User: Which surface of the target, the pathogenicity locus protein from Pseudomonadota, does this antibody Fv cover?

Target: MAFSDLERDALLSVKGVGPTVIKRFEEIGIDSFSDLAVHRADEIAEMVAAMLQTTCWKNSPQAKSAIAAAIARAQQGL

Starting design: VH: QVQLVQSGAEVKKPGSSVKVSCKASGGTLDIARIHWVRQAPGQGLEWIGRIKMSDGSTNYNQKFKGRATITADKSTSTAYMELSSLRSEDTAVYYCARGTPLNLLVLTYWGQGTLVTVSS VL: QIQLTQSPSSLSASVGDRVTITCSASSSTKSFYWYQQKPGKAPKAWIYYGTNLLSGVPSRFSGSGSGTDYTLTISSLQPEDFATYYCQQWSSYTATFGGGTKVEIK

Modelled complex:
Amino acid sequence: MAFSDLERDALLSVKGVGPTVIKRFEEIGIDSFSDLAVHRADEIAEMVAAMLQTTCWKNSPQAKSAIAAAIARAQQGL
Amino acid sequence: QVQLVQSGAEVKKPGSSVKVSCKASGGTLDIARIHWVRQAPGQGLEWIGRIKMSDGSTNYNQKFKGRATITADKSTSTAYMELSSLRSEDTAVYYCARGTPLNLLVLTYWGQGTLVTVSS
Amino acid sequence: QIQLTQSPSSLSASVGDRVTITCSASSSTKSFYWYQQKPGKAPKAWIYYGTNLLSGVPSRFSGSGSGTDYTLTISSLQPEDFATYYCQQWSSYTATFGGGTKVEIK
Repeated sequence: MAFSDLERDALLSVKGVGPTVIKRFEEIGIDSFSDLAVHRADEIAEMVAAMLQTTCWKNSPQAKSAIAAAIARAQQGL
Repeated sequence: QVQLVQSGAEVKKPGSSVKVSCKASGGTLDIARIHWVRQAPGQGLEWIGRIKMSDGSTNYNQKFKGRATITADKSTSTAYMELSSLRSEDTAVYYCARGTPLNLLVLTYWGQGTLVTVSS
Repeated sequence: QIQLTQSPSSLSASVGDRVTITCSASSSTKSFYWYQQKPGKAPKAWIYYGTNLLSGVPSRFSGSGSGTDYTLTISSLQPEDFATYYCQQWSSYTATFGGGTKVEIK
């Protein structure tokens, strides 16, 4: 499954979280608020870096900030 | 440490159903996805489907849609795979498997396998 | 659903040989994995996201490729590398495995 339409809309309202960030979550298997809410931002950054075969997300303050904001939004629920 | 323990071997007649269990222990169950993979004798691996333990949502290989039903009992940390309308081609070892928190999609942990034999 | 074509289906090689196994996907994917399976045992995760070795995998193994074409290489084949190797991919919510490559040691 992908994020639901409501979850996706909520994530898109978060600063720094666009369709690409949401796509990266889904590509590593995170496809719901319950999945996202239980991870740390550094874990997700590591998972994306491993998938993309690069350290860009691991070393990017902007990516880490977007991931943390997305997790916080997921923890709030719909 | 993560362990996946499956129910014992079964012998079934064509047209019947089988339900294999997979008890998970020793890991974070909130993000666990239990996958079912089978392997007929001398054949390759075939993914059947998966369930999220957190919410019971499922995805299936199209080949098994309508015959396979994957369920979970969160209170016992147990997933089940039921295959109906069994045929001799369904004779296989059935595995459950799961990933890790850092790699949800790679199947790192495997159960011991359950041999299901379908014979007339 | 992405189909995986794995080749060769089997091979026989000598200790010390360089062995190459290929897996071609019908469409591009980033979620690509390799598994090793020995007779009578469950598969073991071997390589994730095409290139990353799982813990405990010997360094003579490597993975390469991206998009549709992926390769597993054993730089110097050892007797313990006798096994069947499977590629596997995810397309959103479903997985498929390649047909397997059986590696036999001469």

Reply: It covers an acidic loop and the neighboring helices, from target Glu27 to Gln53, plus the amino terminus. Target Asp31 and Asp35 offer negative charge, while Ile28, Met47 and Met51 offer nonpolar surface. All structures and binding effects here are computed, not measured. Numbering is sequential along each chain, and binder residues are marked VH or VL.

User: What does the first round, VH isoleucine 31 to valine, do?

Reply: The isoleucine rests against target Val38 and His39. The change is predicted to be neutral, so the starting design remains the baseline. Valine reaches both residues, suggesting the extra carbon adds little.

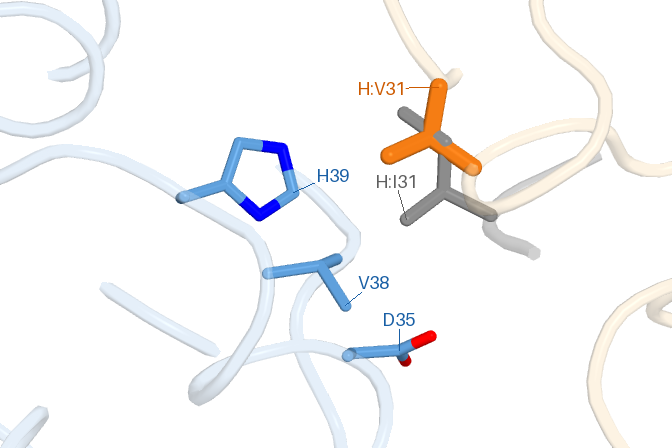
VH isoleucine 31 to valine near target Val38 and His39, with the old side chain gray, the new orange and the target blue. These views use one predicted model apiece and draw its polar contacts as dashes; a bond that most other predictions lack is treated as absent in the text.

User: And VH leucine 102 to valine?

Reply: This CDR-H3 leucine lies against target Glu43 and Met47. Predicted affinity is about the same, and the baseline stays. Valine keeps only Glu43, so this Met47 contact seems dispensable.

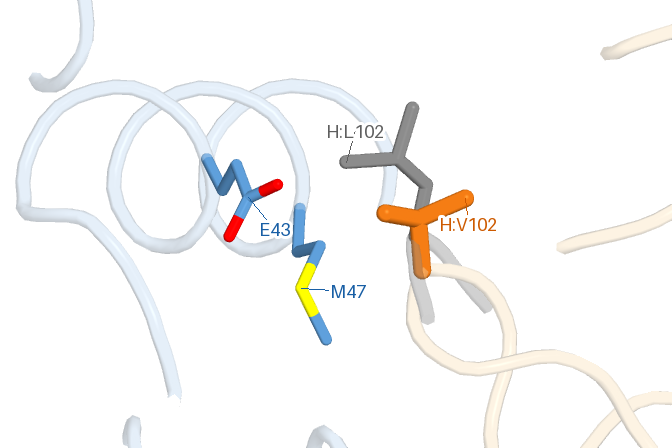
VH leucine 102 to valine beside target Glu43 and Met47.

User: What about VL tyrosine 93 to aspartate?

Reply: The CDR-L3 tyrosine touches target Ala2. The change is computed to be neutral and is not kept. Aspartate meets target Met1 but sits near the like-charged target Asp31, so gains and costs may cancel.

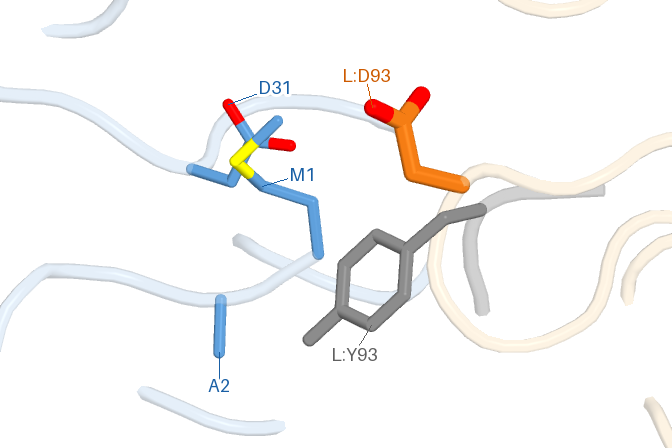
VL tyrosine 93 to aspartate near target Met1, Ala2 and Asp31.

User: Suppose VH takes arginine 33 to tyrosine, leucine 102 to serine and leucine 104 to asparagine?

Reply: The arginine forms salt bridges with target Asp31 and Asp35 and hydrogen-bonds to the Gly29 backbone; the leucines cover target Gly29, Glu43 and Met47. Predicted affinity is far lower, with no reliable pose. Losing charge pairing and nonpolar cover could both contribute.

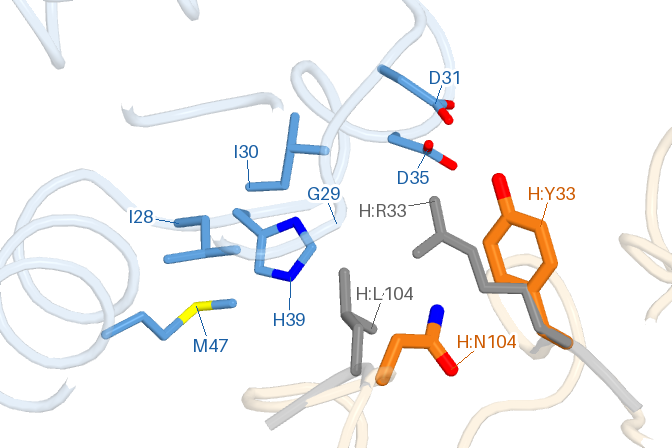
VH leucine 104 to asparagine and arginine 33 to tyrosine, overlaid on the baseline pose near target Asp31, Asp35 and Met47.

User: How about VL tyrosine 49 to methionine with VL tyrosine 93 to leucine?

Reply: VL Tyr49, in CDR-L2, lies on target Ala50 and Met51, its backbone bonding to Gln53; VL Tyr93 touches target Ala2. The pair is predicted to be neutral and is set aside. Methionine keeps the backbone bond and contacts target Ile28 and Met51, while leucine meets Met1 and Ala2, plausibly replacing the rings' packing.

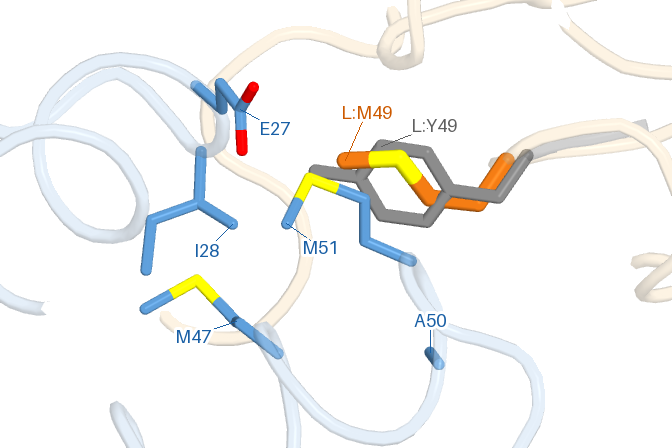
VL tyrosine 49 to methionine among target Ile28, Ala50 and Met51.

User: And VL tyrosine 48 to leucine with VL asparagine 52 to tryptophan?

Reply: The framework tyrosine grazes target Ala50, whose backbone hydrogen-bonds with the asparagine. This round is predicted to weaken binding. Neither replacement holds a steady target contact, so the lost bond may be part of the cost.

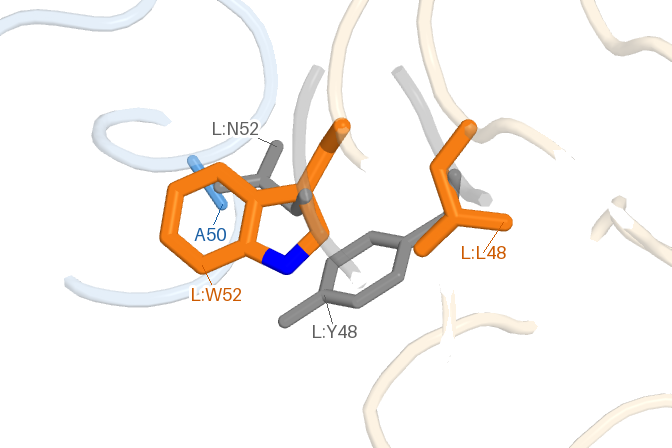
VL asparagine 52 to tryptophan and tyrosine 48 to leucine beside target Ala50.

User: What of VH isoleucine 31 to tyrosine, VH arginine 33 to isoleucine and VL tyrosine 49 to arginine?

Reply: The originals hold, respectively, target Val38 and His39, the acidic patch, and Ala50, Met51 and Gln53. The combination is computed to be strongly unfavorable. No dependable complex emerges, and with three sites altered the cause cannot be isolated.

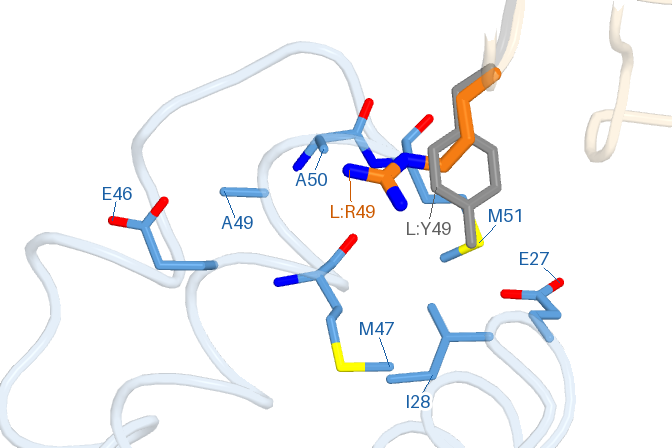
VL tyrosine 49 to arginine, overlaid on the baseline pose near target Ala50 and Met51.

User: What happens with VH arginine 50 to tyrosine and VL serine 31 to aspartate?

Reply: The arginine brushes target Met1 and Asp31, and the serine bonds to the target Glu27 backbone. Predicted affinity drops sharply, and the binder's placement is uncertain. Removing a positive charge while adding a negative one probably suits this acidic surface poorly.

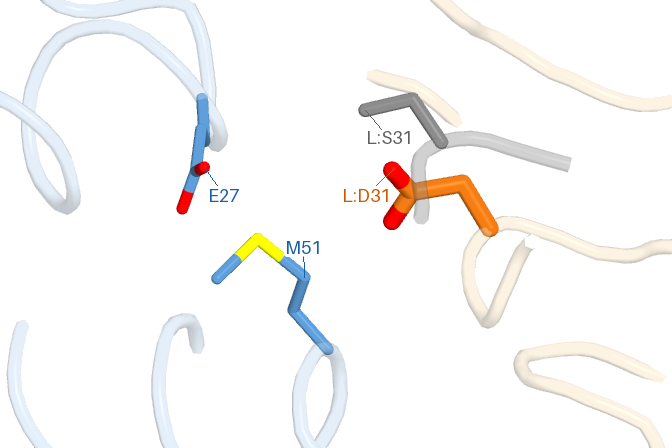
VL serine 31 to aspartate near target Glu27 and Met51.

User: And VH leucine 104 to tryptophan with VL tyrosine 49 to tryptophan?

Reply: The leucine sits on target Gly29 and Met47, the tyrosine on Ala50 and Met51. The pair is predicted to be deleterious. VH Trp104 only skims target Ile28, Gly29 and His39; VL Trp49 covers target Met47, Ala50 and Met51 but loses the Gln53 bond. Either ring may be too bulky to seat well.

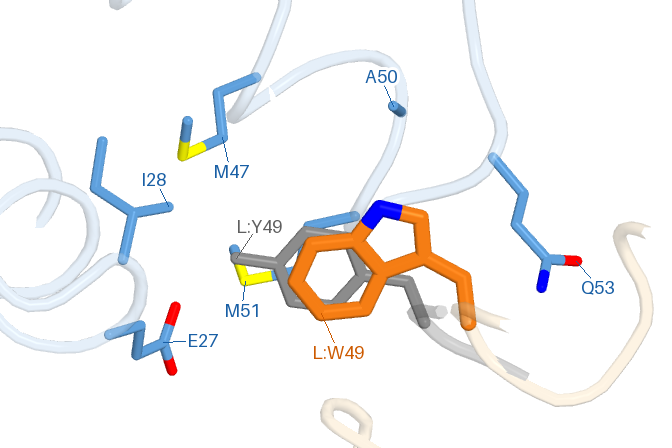
VL tyrosine 49 to tryptophan near target Met47, Met51 and Gln53.

User: What does VL tyrosine 49 to leucine do alone?

Reply: It replaces the ring lying on target Ala50 and Met51, and is predicted to weaken binding greatly. No trustworthy pose remains. Since methionine appears tolerated, leucine's branched shape may matter more than the missing ring.

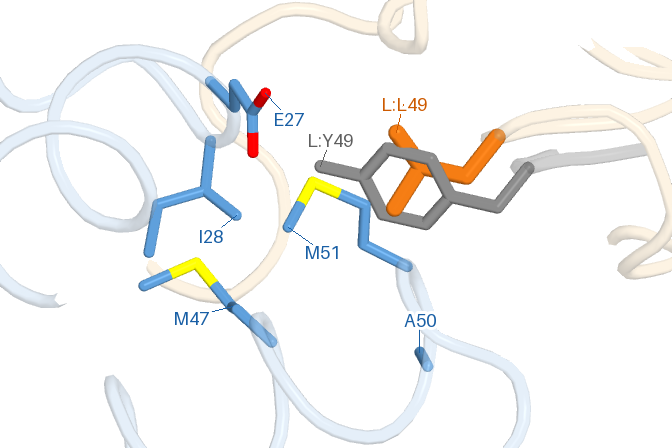
VL tyrosine 49 to leucine near target Ile28, Ala50 and Met51.

User: And VH leucine 104 to phenylalanine?

Reply: The leucine contacts target Gly29 and Met47. Predicted affinity is higher, making this the new baseline. Phenylalanine touches target Gly29, Ile30, Asp35 and His39, perhaps fitting this spot better in the present pose. Elsewhere, VL Lys30 gains a salt bridge to target Glu27, and VL Asn52 loses its hydrogen bond.

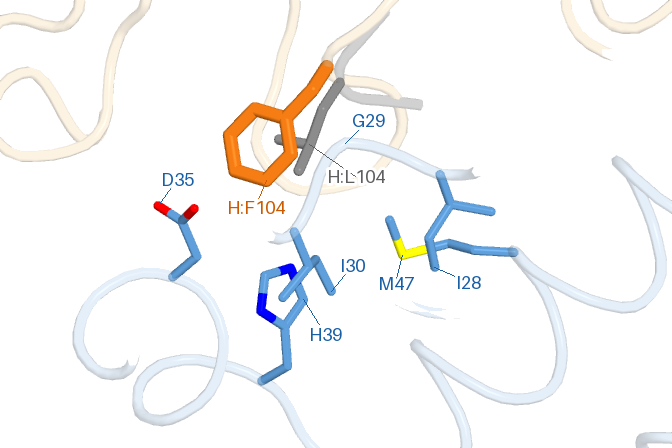
VH leucine 104 to phenylalanine among target Gly29, Ile30, Asp35 and His39.

User: How do VH serine 54 to valine, VH proline 101 to aspartate and VL tyrosine 93 to glycine fare?

Reply: The serine grazes target Ser34, the proline's backbone bonds to His39, and the tyrosine now covers Met1 and Ala2. The set is computed to be favorable, and all three join the baseline. Valine settles against target Ser34, Asp35 and Val38, while aspartate and glycine scarcely reach the target. The added packing may help, though no change is isolated. VH Arg33 also loses its bridge to target Asp31.

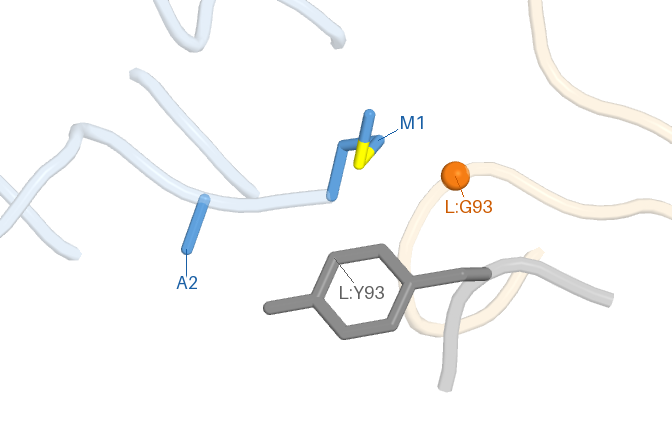
VL tyrosine 93 to glycine beside target Met1 and Ala2.

User: What about VH phenylalanine 104 to leucine with VL serine 31 to asparagine?

Reply: The phenylalanine now lies on target Ile30, His39 and Met47, and the serine hardly reaches Glu27. The pair is predicted to strengthen binding and becomes the baseline. Leucine keeps the ring's partners, and asparagine hydrogen-bonds to the target Glu27 backbone. The ring may be unnecessary in this setting and the longer amide useful, but their effects cannot be separated.

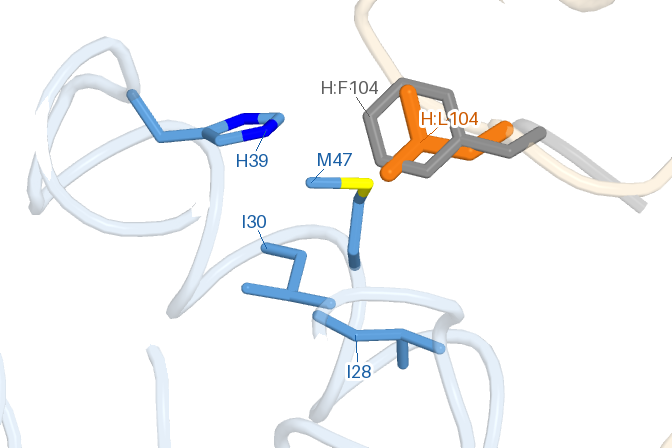
VH phenylalanine 104 to leucine among target Ile30, His39 and Met47.

User: And VH asparagine 103 to valine, VH leucine 104 to tryptophan and VL serine 92 to valine?

Reply: The asparagine brushes target Met47, the leucine covers Ile30, His39 and Met47, and the serine pairs backbone to backbone with Met1. Predicted affinity is much lower. Tryptophan keeps the leucine's partners and adds target Ile28, VL Val92 retains the bond, and VH Val103 has no stable contact. These contacts explain little, although packing lost elsewhere on target Val38 and Glu43 hints at crowding.

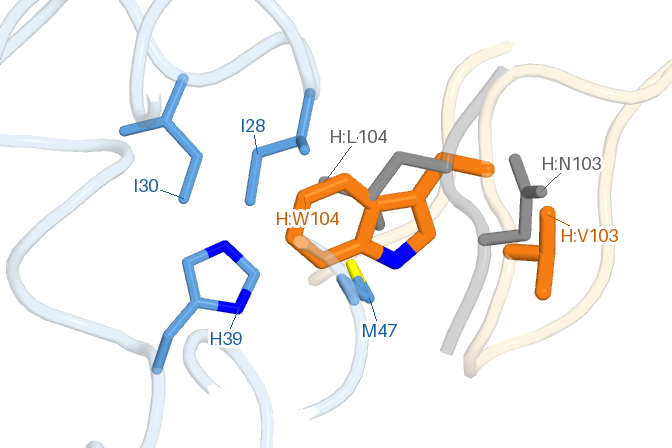
VH leucine 104 to tryptophan and asparagine 103 to valine near target Ile30, His39 and Met47.

User: What follows from VH arginine 33 to serine, VL asparagine 52 to glutamine and VL serine 92 to tryptophan?

Reply: The arginine holds target Gly29 and Asp35, the asparagine skims Ala50 and Gln53, and the serine bonds to Met1. This round is predicted to be highly deleterious, leaving no credible pose. Every round removing this arginine fares similarly, which implicates it, though other changes always accompany it.

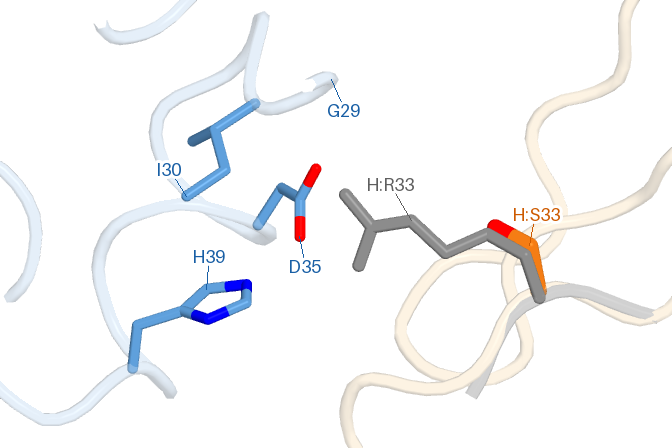
VH arginine 33 to serine, overlaid on the baseline pose near target Gly29 and Asp35.

User: And VH isoleucine 31 to glutamine with VH aspartate 55 to serine?

Reply: The isoleucine touches target Val38 and His39, and the aspartate hydrogen-bonds to Ser34. The pair is computed to be very unfavorable. Glutamine retains only His39, serine loses the bond, and VH Val54 leaves target Val38. Together they probably loosen the hold on this helix.

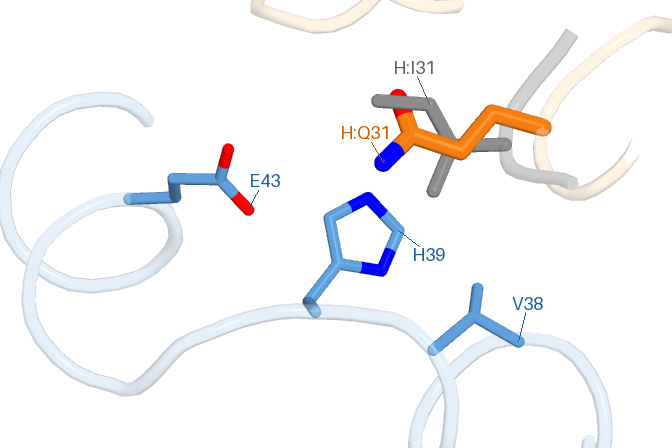
VH isoleucine 31 to glutamine near target Val38 and His39.

User: Which design comes out best?

Reply: The baseline from round thirteen: VH: QVQLVQSGAEVKKPGSSVKVSCKASGGTLDIARIHWVRQAPGQGLEWIGRIKMVDGSTNYNQKFKGRATITADKSTSTAYMELSSLRSEDTAVYYCARGTDLNLLVLTYWGQGTLVTVSS VL: QIQLTQSPSSLSASVGDRVTITCSASSSTKNFYWYQQKPGKAPKAWIYYGTNLLSGVPSRFSGSGSGTDYTLTISSLQPEDFATYYCQQWSSGTATFGGGTKVEIK

It carries VH serine 54 to valine, VH proline 101 to aspartate, VL serine 31 to asparagine and VL tyrosine 93 to glycine, with VH Leu104 restored. Its predicted affinity is far higher than the starting design's, and its interface is modelled with confidence.

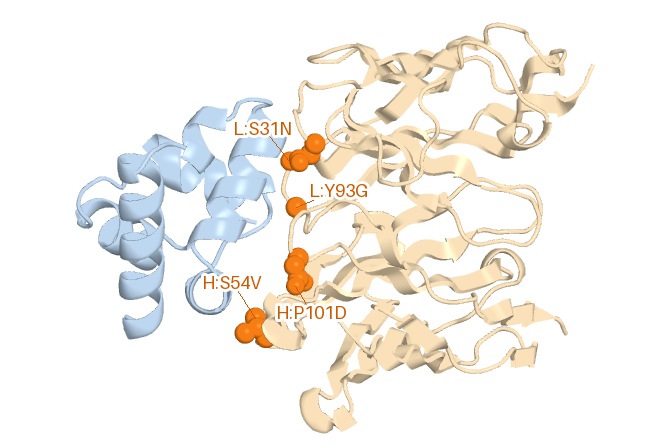
The final complex, with the target pale blue, the binder pale orange and side chains differing from the start as orange spheres.

User: What does this target want from a binder?

Reply: The predictions favor positive side chains, VH Arg33 and Lys52, facing the patch formed by target Asp31 and Asp35. Around target Ser34, Val38 and His39, they favor compact nonpolar residues at VH 31 and 54, with a hydrogen bond from VH Asp55. Leucine or phenylalanine suits VH 104, depending on context. VL 49 is best kept as tyrosine, or possibly methionine, against target Met51, and VL 31 as a neutral hydrogen-bond donor to the target Glu27 backbone. VL 93 tolerates variety.

They disfavor leucine at VL 49. Judging from combined changes only, also avoid tryptophan at VH 104, removing VH Arg33, and placing negative charge beside target Glu27.